# Binder substitutions at the surface of GINS protein PSF3

The starting design is a 65-residue minibinder that sits against a largely helical face of PSF3, a subunit of the GINS DNA replication complex, from Spirurina. All structures and outcomes here are computed, not measured.

Target sequence: MLTQEVDEDYYNLNDIIACTSNVSCSFTKHTSKEIFPLIGQKAPDSVNEKGFKAEIPLFMAQALHRSCLIHLPKAFSTATQQVLQANAKSVDLQLLHQHFYRLGSHLALTLEGEEGRLLAETLLNTFVQRVGRIQTCSLNSMTKPKKLDSCEKRLYAIGVRTQSLMNDWTKGITSDMKRKISSTIV

Starting design: HESPVERAKRALRETLEAPSKSEMMEENIAAAREDLKEPFSAEELVEILDEAMRVAERIFASPPN

In silico complex, binder last:
């Protein structure tokens, strides 16, 4: 659900890429057979008797929300959420998913009921618990952080770049660099 | 007349801008929730998370001085 509410960020490519992730969906026996060409799959002979499961991109599952029940991927399962609640700082978010926060946010908004709320709460708590260490690592050139998703990598990169520019400024770097910094920071 | 979501966003912004207090972030967010008779929805929580990330970007991009 990438609604275009804010015009400051045209399209967030990470959100688009995250929504191409496959999710497991359950479809009821009342699902129209016309859905199979849309999801690129062959209709099973027994679909009208028991329903079926399919792995489809999240953006497609969102478009079909009335027809399917989305199941949480293992990376966002209740078990994973419990591990994050216990010790968010130790978890390898990159291993869970390259776009953990973006995909997690879309999943939380797509899920019905308490399940989505609990996931969103876990995402927020996870970010808050980890952001301080990311900042510290960006200021300390001796340690490169690992286990970061794309959002955290972006923050780290911004901090490293800012620290580098401030070091150059302190050493009396040319007016061209000062002008670039001023035009960027406004 | 500030909404509970906007109060939570403000509390979060203040916490992120004071790094020496980052370990108390959960307590500050919980305090903002105690004014609510209902827990934040998934939509509200994602909105707060998005704001936290935007604030963090500004902090990381800002010179210390």
């Amino acid at each position: 659900m990438l609604t275009q509410e804010v015009d400051e960020d045209y399209y967030n490519l990470n959100d688009i890429i995250a929504c191409t992730s496959n999710v497991s969906c359950s479809f009821t026996k009342h699902t129209s057979k016309e859905i199979f060409p849309l999801i690129g799959q062959k209709a099973p002979d027994s679909v009208n008797e028991k329903g079926f499961k399919a792995e489809i991109p999240l953006f497609m599952a969102q478009a079909l929300h009335r027809s399917c029940l989305i199941h949480l991927p293992k990376a966002f399962s209740t078990a994973t959420q419990q591990v994050l609640q216990a010790n968010a700082k130790s978890v390898d978010l990159q291993l869970l998913h390259q776009h953990f926060y973006r995909l997690g946010s879309h999943l939380a908004l797509t899920l019905e009921g308490e399940e989505g709320r609990l996931l969103a709460e876990t995402l927020l708590n996870t970010f808050v618990q980890r952001v301080g260490r990311i900042q510290t690592c960006s200021l300390n050139s001796m340690t490169k952080p690992k286990k970061l998703d794309s959002c955290e990598k972006r923050l780290y990169a911004i901090g490293v770049r800012t620290q580098s520019l401030m070091n150059d400024w302190t050493k009396g770097i040319t007016s061209d660099m000062k002008r670039k910094i001023s035009s960027t920071i406004v | 007349h500030e909404s509970p979501v906007e109060r939570a966003k403000r509390a979060l912004r203040e916490t992120l801008e004071a790094p020496s207090k980052s370990e108390m972030m959960e307590e500050n967010i919980a305090a903002a929730r105690e004014d609510l008779k209902e827990p934040f929805s998934a939509e509200e929580l994602v909105e707060i998370l998005d704001e936290a990330m935007r604030v963090a970007e500004r902090i990381f991009a800002s010179p210390p001085n």

The binder's third helix makes most of the contacts, running from target Leu109 past Phe127 to Thr162. Its second helix lies beside target Val128, and Pro63 in its tail reaches target Met166. Each variant is built from, and compared with, the best design so far.

## S41T/M53L

Is S41T/M53L predicted to weaken binding?

Result: No, predicted binding looks unaffected. Binder loop position 41 only grazes target Arg117 as either serine or threonine. In the third helix, Leu53 keeps methionine's hydrophobic contacts with target Phe127 and Cys151 but gives up Tyr101. The starting design stays.

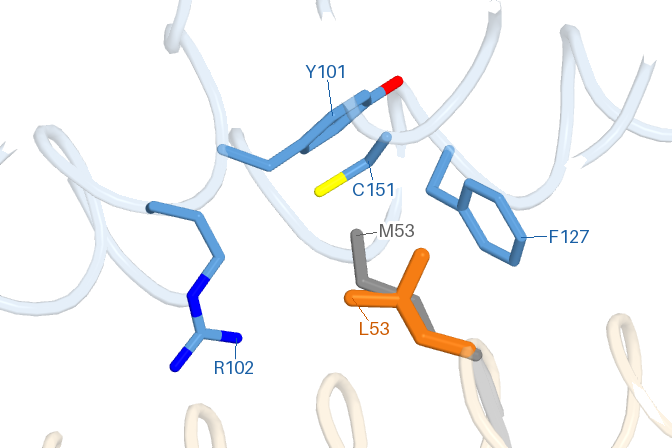
M53L near target Tyr101, Phe127 and Cys151, with the old side chain gray, the new one orange and target residues blue. These views use one predicted model apiece and draw its polar contacts as dashes; only those that persist from model to model count as bonds in the text.

## F40Y/A56L

Is the predicted effect of F40Y/A56L on affinity enhancing, neutral or detrimental?

Result: Neutral. Binder loop position 40 remains marginal. In the third helix, the larger Leu56 trades target Leu155 for Phe127 and Val131, while binder Leu49 loses target Leu123 and binder Ala52 loses target Phe127. The added bulk seems only to redistribute contacts, and neither substitution is kept.

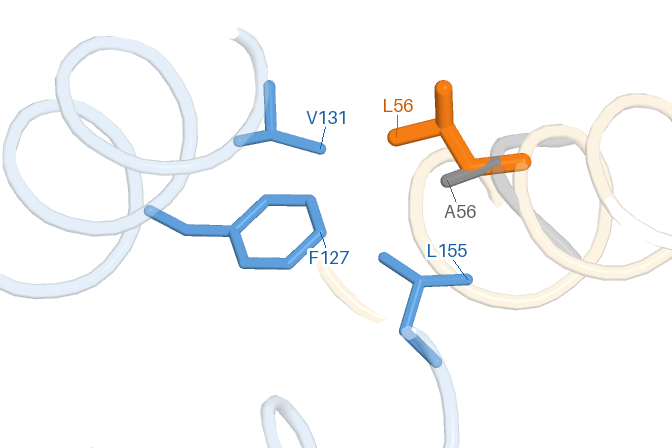
A56L with target Phe127, Val131 and Leu155.

## E26Y/A42F/E57Q

Is the design expected to bind worse after E26Y/A42F/E57Q?

Result: No, it is predicted to bind about the same. Where alanine hardly reached, binder Phe42 covers target Leu109, Glu112, Gly113, Gly116 and Arg117. However, binder Tyr26 exchanges a hydrogen bond to target Gln129 for broader packing, and binder Gln57 loses the salt bridge to target Arg154. Gains and losses may cancel. The starting design stays.

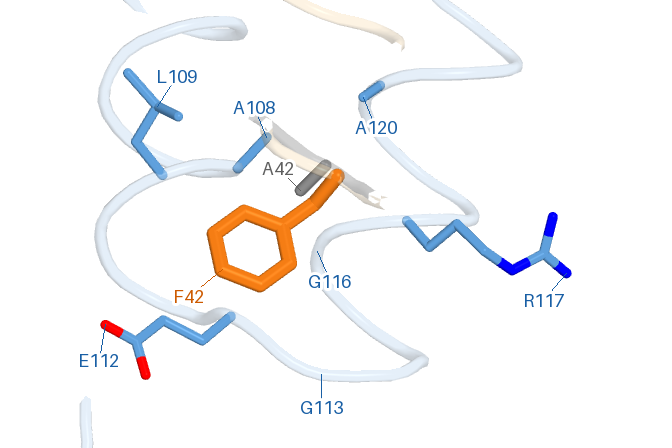
A42F with target Leu109, Glu112, Gly113, Gly116 and Arg117.

## I29T/M53L

Would I29T/M53L be worth keeping for predicted binding?

Result: Not especially; predicted binding barely changes. In the binder's second helix, the smaller, more polar Thr29 loosens isoleucine's contact with target Val128. Binder Leu53 again lets go of target Tyr101, suggesting that this contact is dispensable. Neither substitution is carried forward.

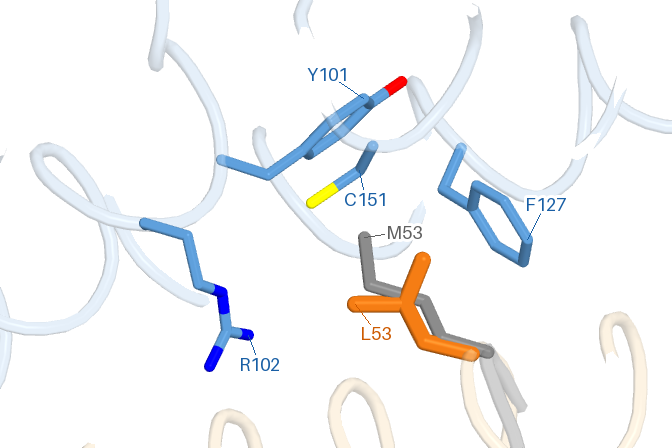
M53L with target Tyr101, Arg102, Phe127 and Cys151.

## S22A/A42F

Is S22A/A42F predicted to weaken binding?

Result: No, it strengthens predicted binding. In the binder's second helix, Ser22 had no lasting contact, whereas Ala22 nestles against target Val131 and Gln135 and makes a backbone hydrogen bond with the latter. Binder Phe42 again covers the patch around target Gly116, where the lack of a side chain plausibly leaves room for a ring. Neither substitution is isolated, so the pair shares the credit. This becomes the best design so far.

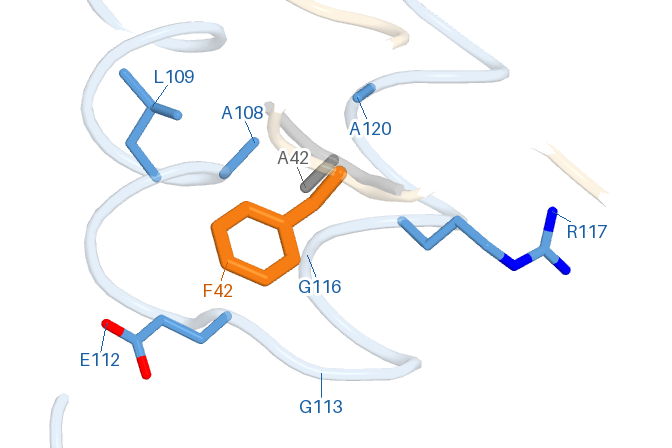
A42F beside target Leu109, Gly113, Gly116 and Arg117.

## L45I/F60A

How should the predicted effect of L45I/F60A be classified: enhancing, neutral or detrimental?

Result: Strongly detrimental, with no reliable placement of the binder. Binder Leu45 had rested against target Arg117, Ala120 and Glu121, and binder Phe60 among target Val131, Ile134, Gln135, Leu155, Ile158 and Gly159. Alanine cannot fill that largely hydrophobic pocket, and isoleucine branches closer to the backbone than leucine. Either could contribute, and both are dropped.

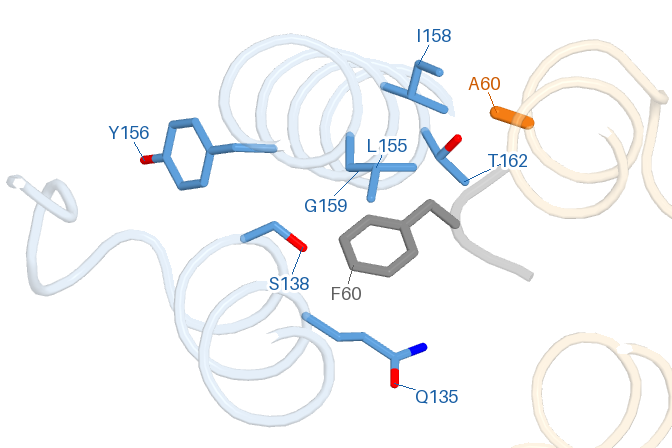
F60A laid onto the earlier design's pose, with target Gln135, Leu155, Ile158 and Gly159.

## A22D/F42A

Is predicted binding poorer after A22D/F42A than in the best design so far?

Result: Yes, it is predicted to bind worse. Binder Asp22 loses alanine's contacts with target Val131 and Gln135, perhaps because a charge suits that spot poorly. Binder Ala42 retains only target Gly116 from the ring's patch. Both newly gained footholds shrink, and the variant is set aside.

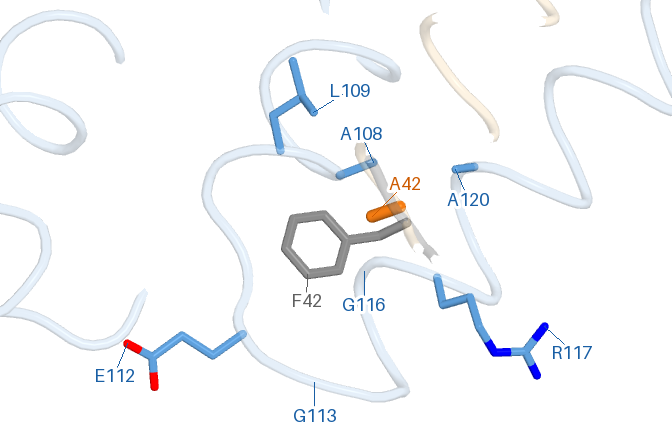
F42A with target Leu109, Glu112, Gly116 and Arg117.

## A22S/F42A/L45V

If A22S/F42A/L45V were adopted, would predicted binding benefit?

Result: No, predicted binding declines. Two substitutions restore the starting residues, so binder position 22 leaves target Val131 and Gln135, and position 42 leaves target Leu109. The shorter binder Val45 trades target Arg117 for Leu124. The reversions alone could explain the decline, so valine's effect is unclear. None is kept.

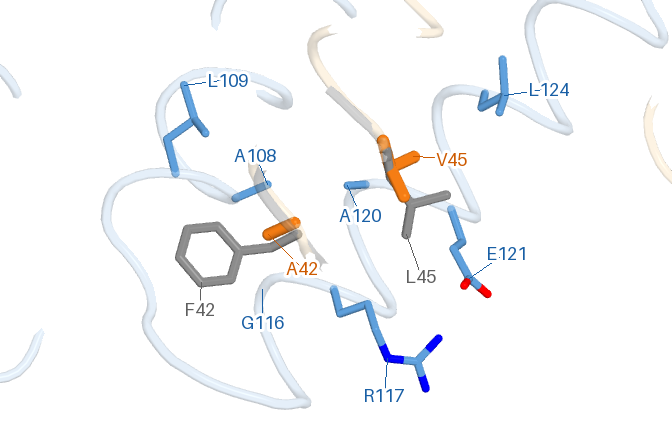
F42A and L45V with target Leu109, Gly116, Arg117, Ala120, Glu121 and Leu124.

## E23D/F40H

Do the predictions show E23D/F40H weakening binding?

Result: Yes, they do. Binder Glu23 only brushed target Gly132 and Asp23 has no stable contact, while position 40 stays peripheral, so direct contacts explain little. The effect may be indirect: binder Ala22 loses target Val131 and Gln135, although other second-helix residues gain contacts. The variant is dropped.

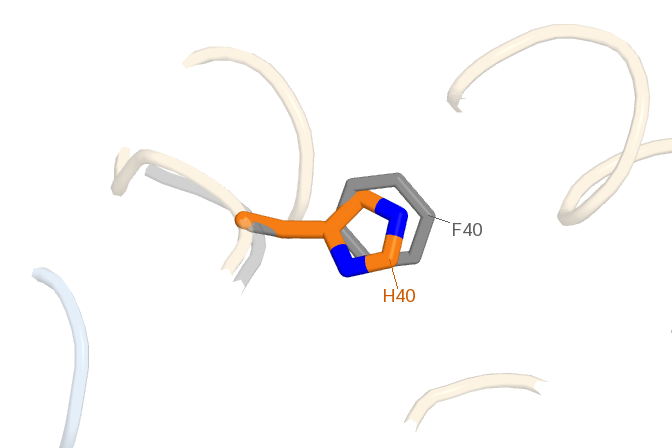
F40H, with no target residue close enough to be drawn.

## M25L/E43R/I48K

Is M25L/E43R/I48K expected to be enhancing, neutral or detrimental for affinity?

Result: Enhancing. Binder Leu25 settles against target Val131 and Gln135, where methionine made only glancing contact nearby. Binder Ala22 gives up those partners, but Lys21 takes over the backbone hydrogen bond and Ile29 gains target Val128 and Val131. In the third helix, Arg43 leans on target Leu109 more than glutamate did, while Lys48 largely relinquishes target Leu124.

Better hydrophobic seating of the second helix is a plausible cause, though no substitution is isolated. All three join the best design so far.

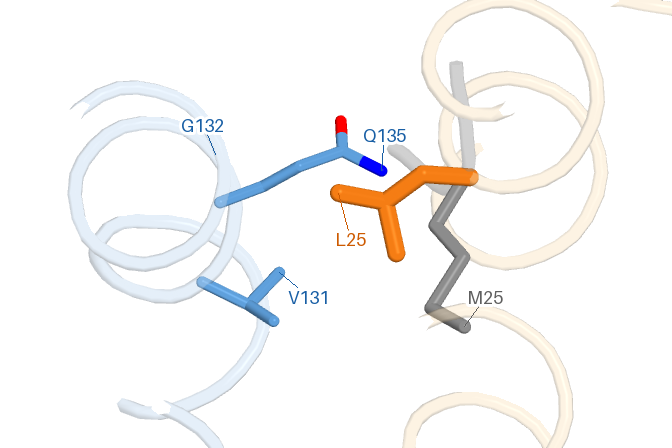
M25L with target Val131, Gly132 and Gln135, the old binder laid onto the new pose.

## F42A/L45R/A61S

Is the design predicted to be a worse binder after F42A/L45R/A61S?

Result: Yes, a much worse one. Binder Ala42 loses target Leu109 and Glu112, and binder Ser61 loses the backbone hydrogen bond to target Thr162. Binder Arg45 gains a salt bridge to target Glu121 and a hydrogen bond to the Arg117 backbone, but these may not repay the cost of burying a charge in leucine's place. None is kept.

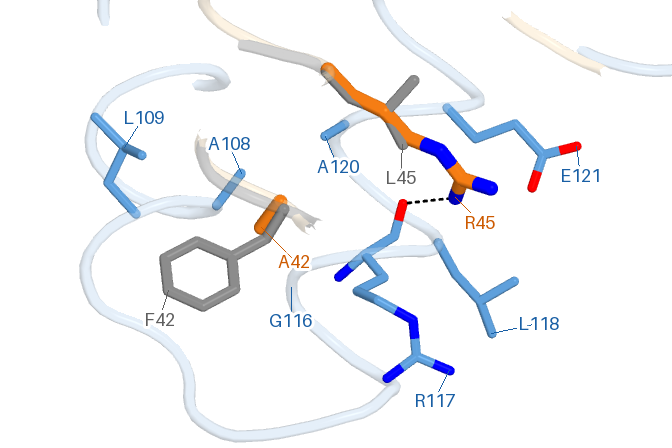
F42A and L45R with target Leu109, Gly116, Arg117, Ala120 and Glu121.

## K48E/E57P/P63N

Would K48E/E57P/P63N be worth adopting for predicted binding?

Result: No, predicted binding declines sharply, and the docking becomes uncertain. Binder Glu57 had formed a salt bridge with target Arg154 and a hydrogen bond with target Tyr11. Proline can make neither and tends to break helices, making it the likeliest cause. The charge reversal at peripheral binder position 48 and the replacement of binder Pro63, which met target Met166, may also matter. All are dropped.

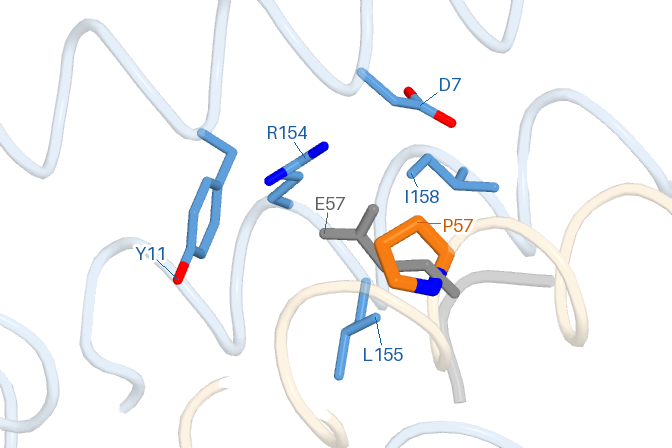
E57P with target Asp7, Tyr11, Arg154, Leu155 and Ile158.

## K21L/M53W/E57Y

Is K21L/M53W/E57Y expected to weaken binding?

Result: Yes, predicted binding falls steeply. Binder Leu21 touches target Val131 but loses the backbone hydrogen bond to Gln135. Binder Trp53 leaves target Tyr101 and extends to Arg154 and Leu155, while binder Tyr57 loses glutamate's bonds to target Arg154 and Tyr11. The binder shifts, pulling its Leu25 off the target, so the two large rings may crowd the interface. The variant is set aside.

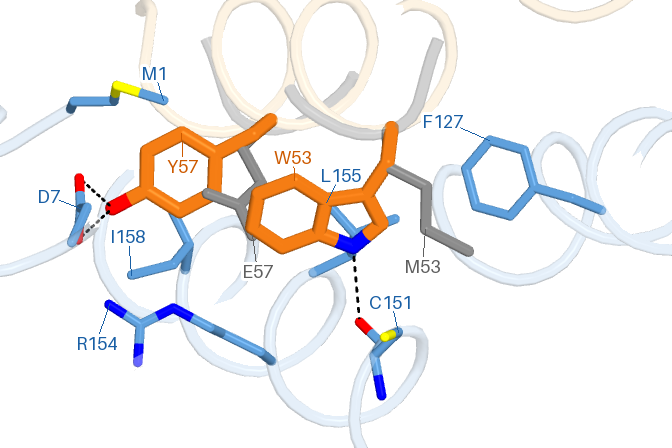
M53W and E57Y with target Phe127, Cys151, Arg154, Leu155 and Ile158.

## I29F/R43H

Is the computed effect of I29F/R43H on affinity enhancing, neutral or detrimental?

Result: Strongly detrimental. Binder Phe29 still meets target Val128 and Val131, and binder His43 still meets target Leu109. Binder Lys21 stays against target Gln135 but loses its hydrogen bond. The ring at 29 may fit poorly, but the contacts do not explain so large a drop. Neither substitution is kept.

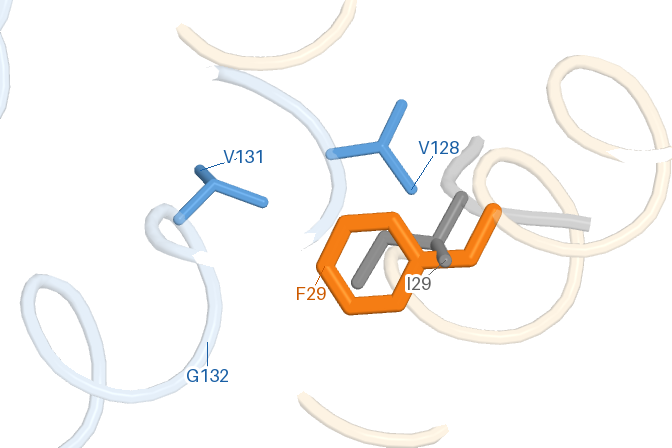
I29F with target Val128, Val131 and Gly132.

## F42A/A61S

Is the design expected to bind worse after F42A/A61S than the best design so far does?

Result: No, predicted binding is about the same. Binder Ala42 again loses target Leu109 and Glu112, and binder Ser61 loses the hydrogen bond to target Thr162, so these contacts appear dispensable here. This variant differs from F42A/L45R/A61S only at position 45, which points to L45R as the cause of that large decline. The best design so far stays.

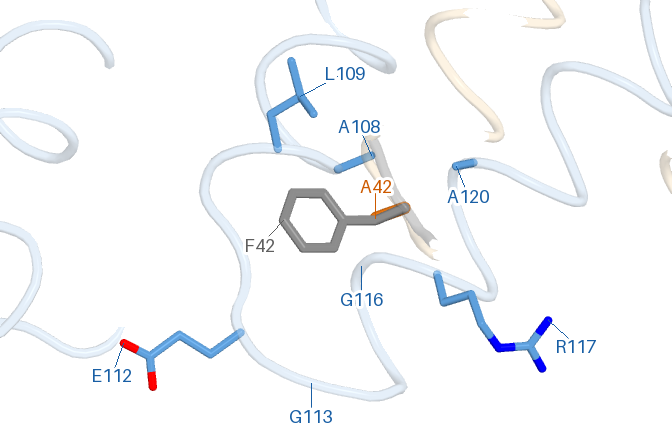
F42A beside target Leu109, Glu112, Gly116 and Arg117.

## R33W/L45R

If R33W/L45R were adopted, would it help predicted binding?

Result: No, predicted binding drops severely, and no dependable binding position emerges. Binder Arg33 had lain against target Val128, and binder Leu45 against target Arg117, Ala120 and Glu121. Arginine at 45 is again a likely cause, while the bulky tryptophan's share is unknown. Both are dropped.

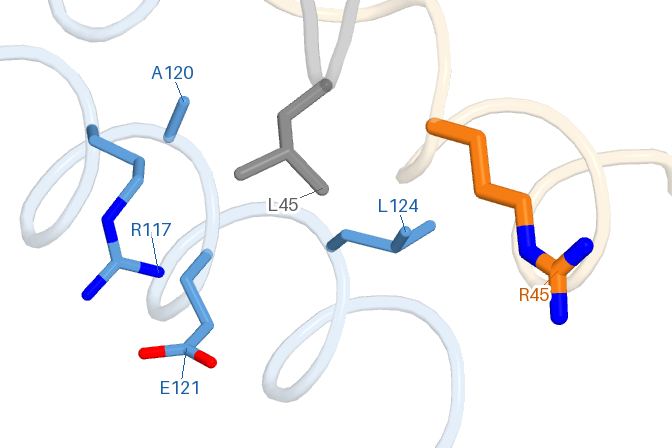
L45R laid onto the earlier design's pose, with target Arg117, Ala120, Glu121 and Leu124.

## L25E/A32Y/F42K

Is L25E/A32Y/F42K predicted to weaken binding?

Result: Yes, it is. Binder Lys42 keeps much of the ring's patch and hydrogen-bonds to the backbone of target Leu109 and Leu111. In the second helix, however, Glu25 loses target Val131 and Gln135, Tyr32 finds no lasting partner where alanine grazed the target, and Lys21 and Ile29 lose their contacts. Placing a charge beside target Val131 may help unseat this helix. None is kept.

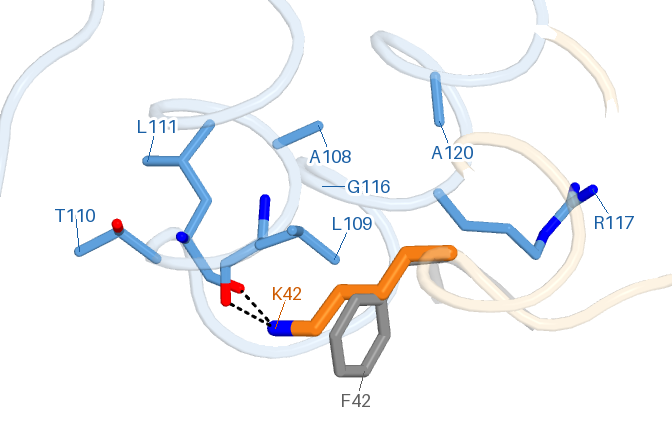
F42K with target Leu109, Leu111, Gly116 and Arg117.

## What this target wants from a binder

The overall best design carries S22A/M25L/A42F/E43R/I48K. It is predicted to bind far better than the starting design, with a confidently modelled interface.

Final design: HESPVERAKRALRETLEAPSKAEMLEENIAAAREDLKEPFSFRELVEKLDEAMRVAERIFASPPN

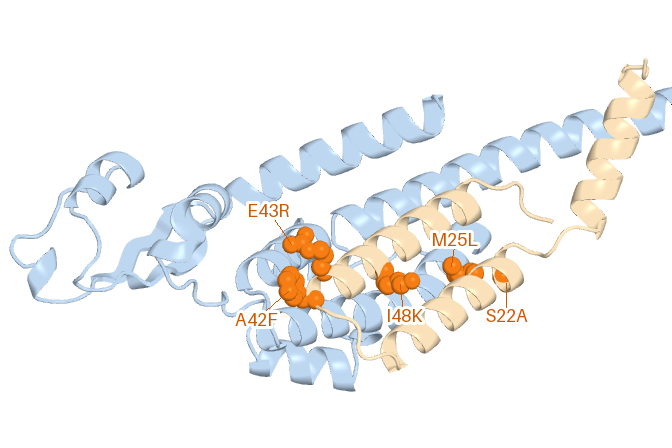
The whole final complex, with the target pale blue, the binder pale orange and side chains that differ from the start as orange spheres.

The predictions favor a hydrophobic stripe along the binder's third helix: Leu45 beside target Ala120, Leu49 and Met53 around target Phe127, and Phe60 in the pocket by target Leu155 and Ile158. The case for Leu45 is the most direct, since Phe60 is changed only alongside it and Leu49 is untested. Leucine also appears acceptable at 53. Binder Glu57 complements target Arg154, though a variant with glutamine there holds level.

On the binder's second helix, they favor aliphatic Leu25 and Ile29 against target Val128 and Val131, with a backbone hydrogen bond to target Gln135. Binder Phe42 adds coverage near target Gly116 but appears optional in the final design.

The predictions argue most clearly against arginine at binder position 45. With less certainty, because these substitutions come in groups, they also disfavor alanine at 60, proline at 57, acidic side chains at 22 or 25, and large rings at 29 or at 53 and 57 together.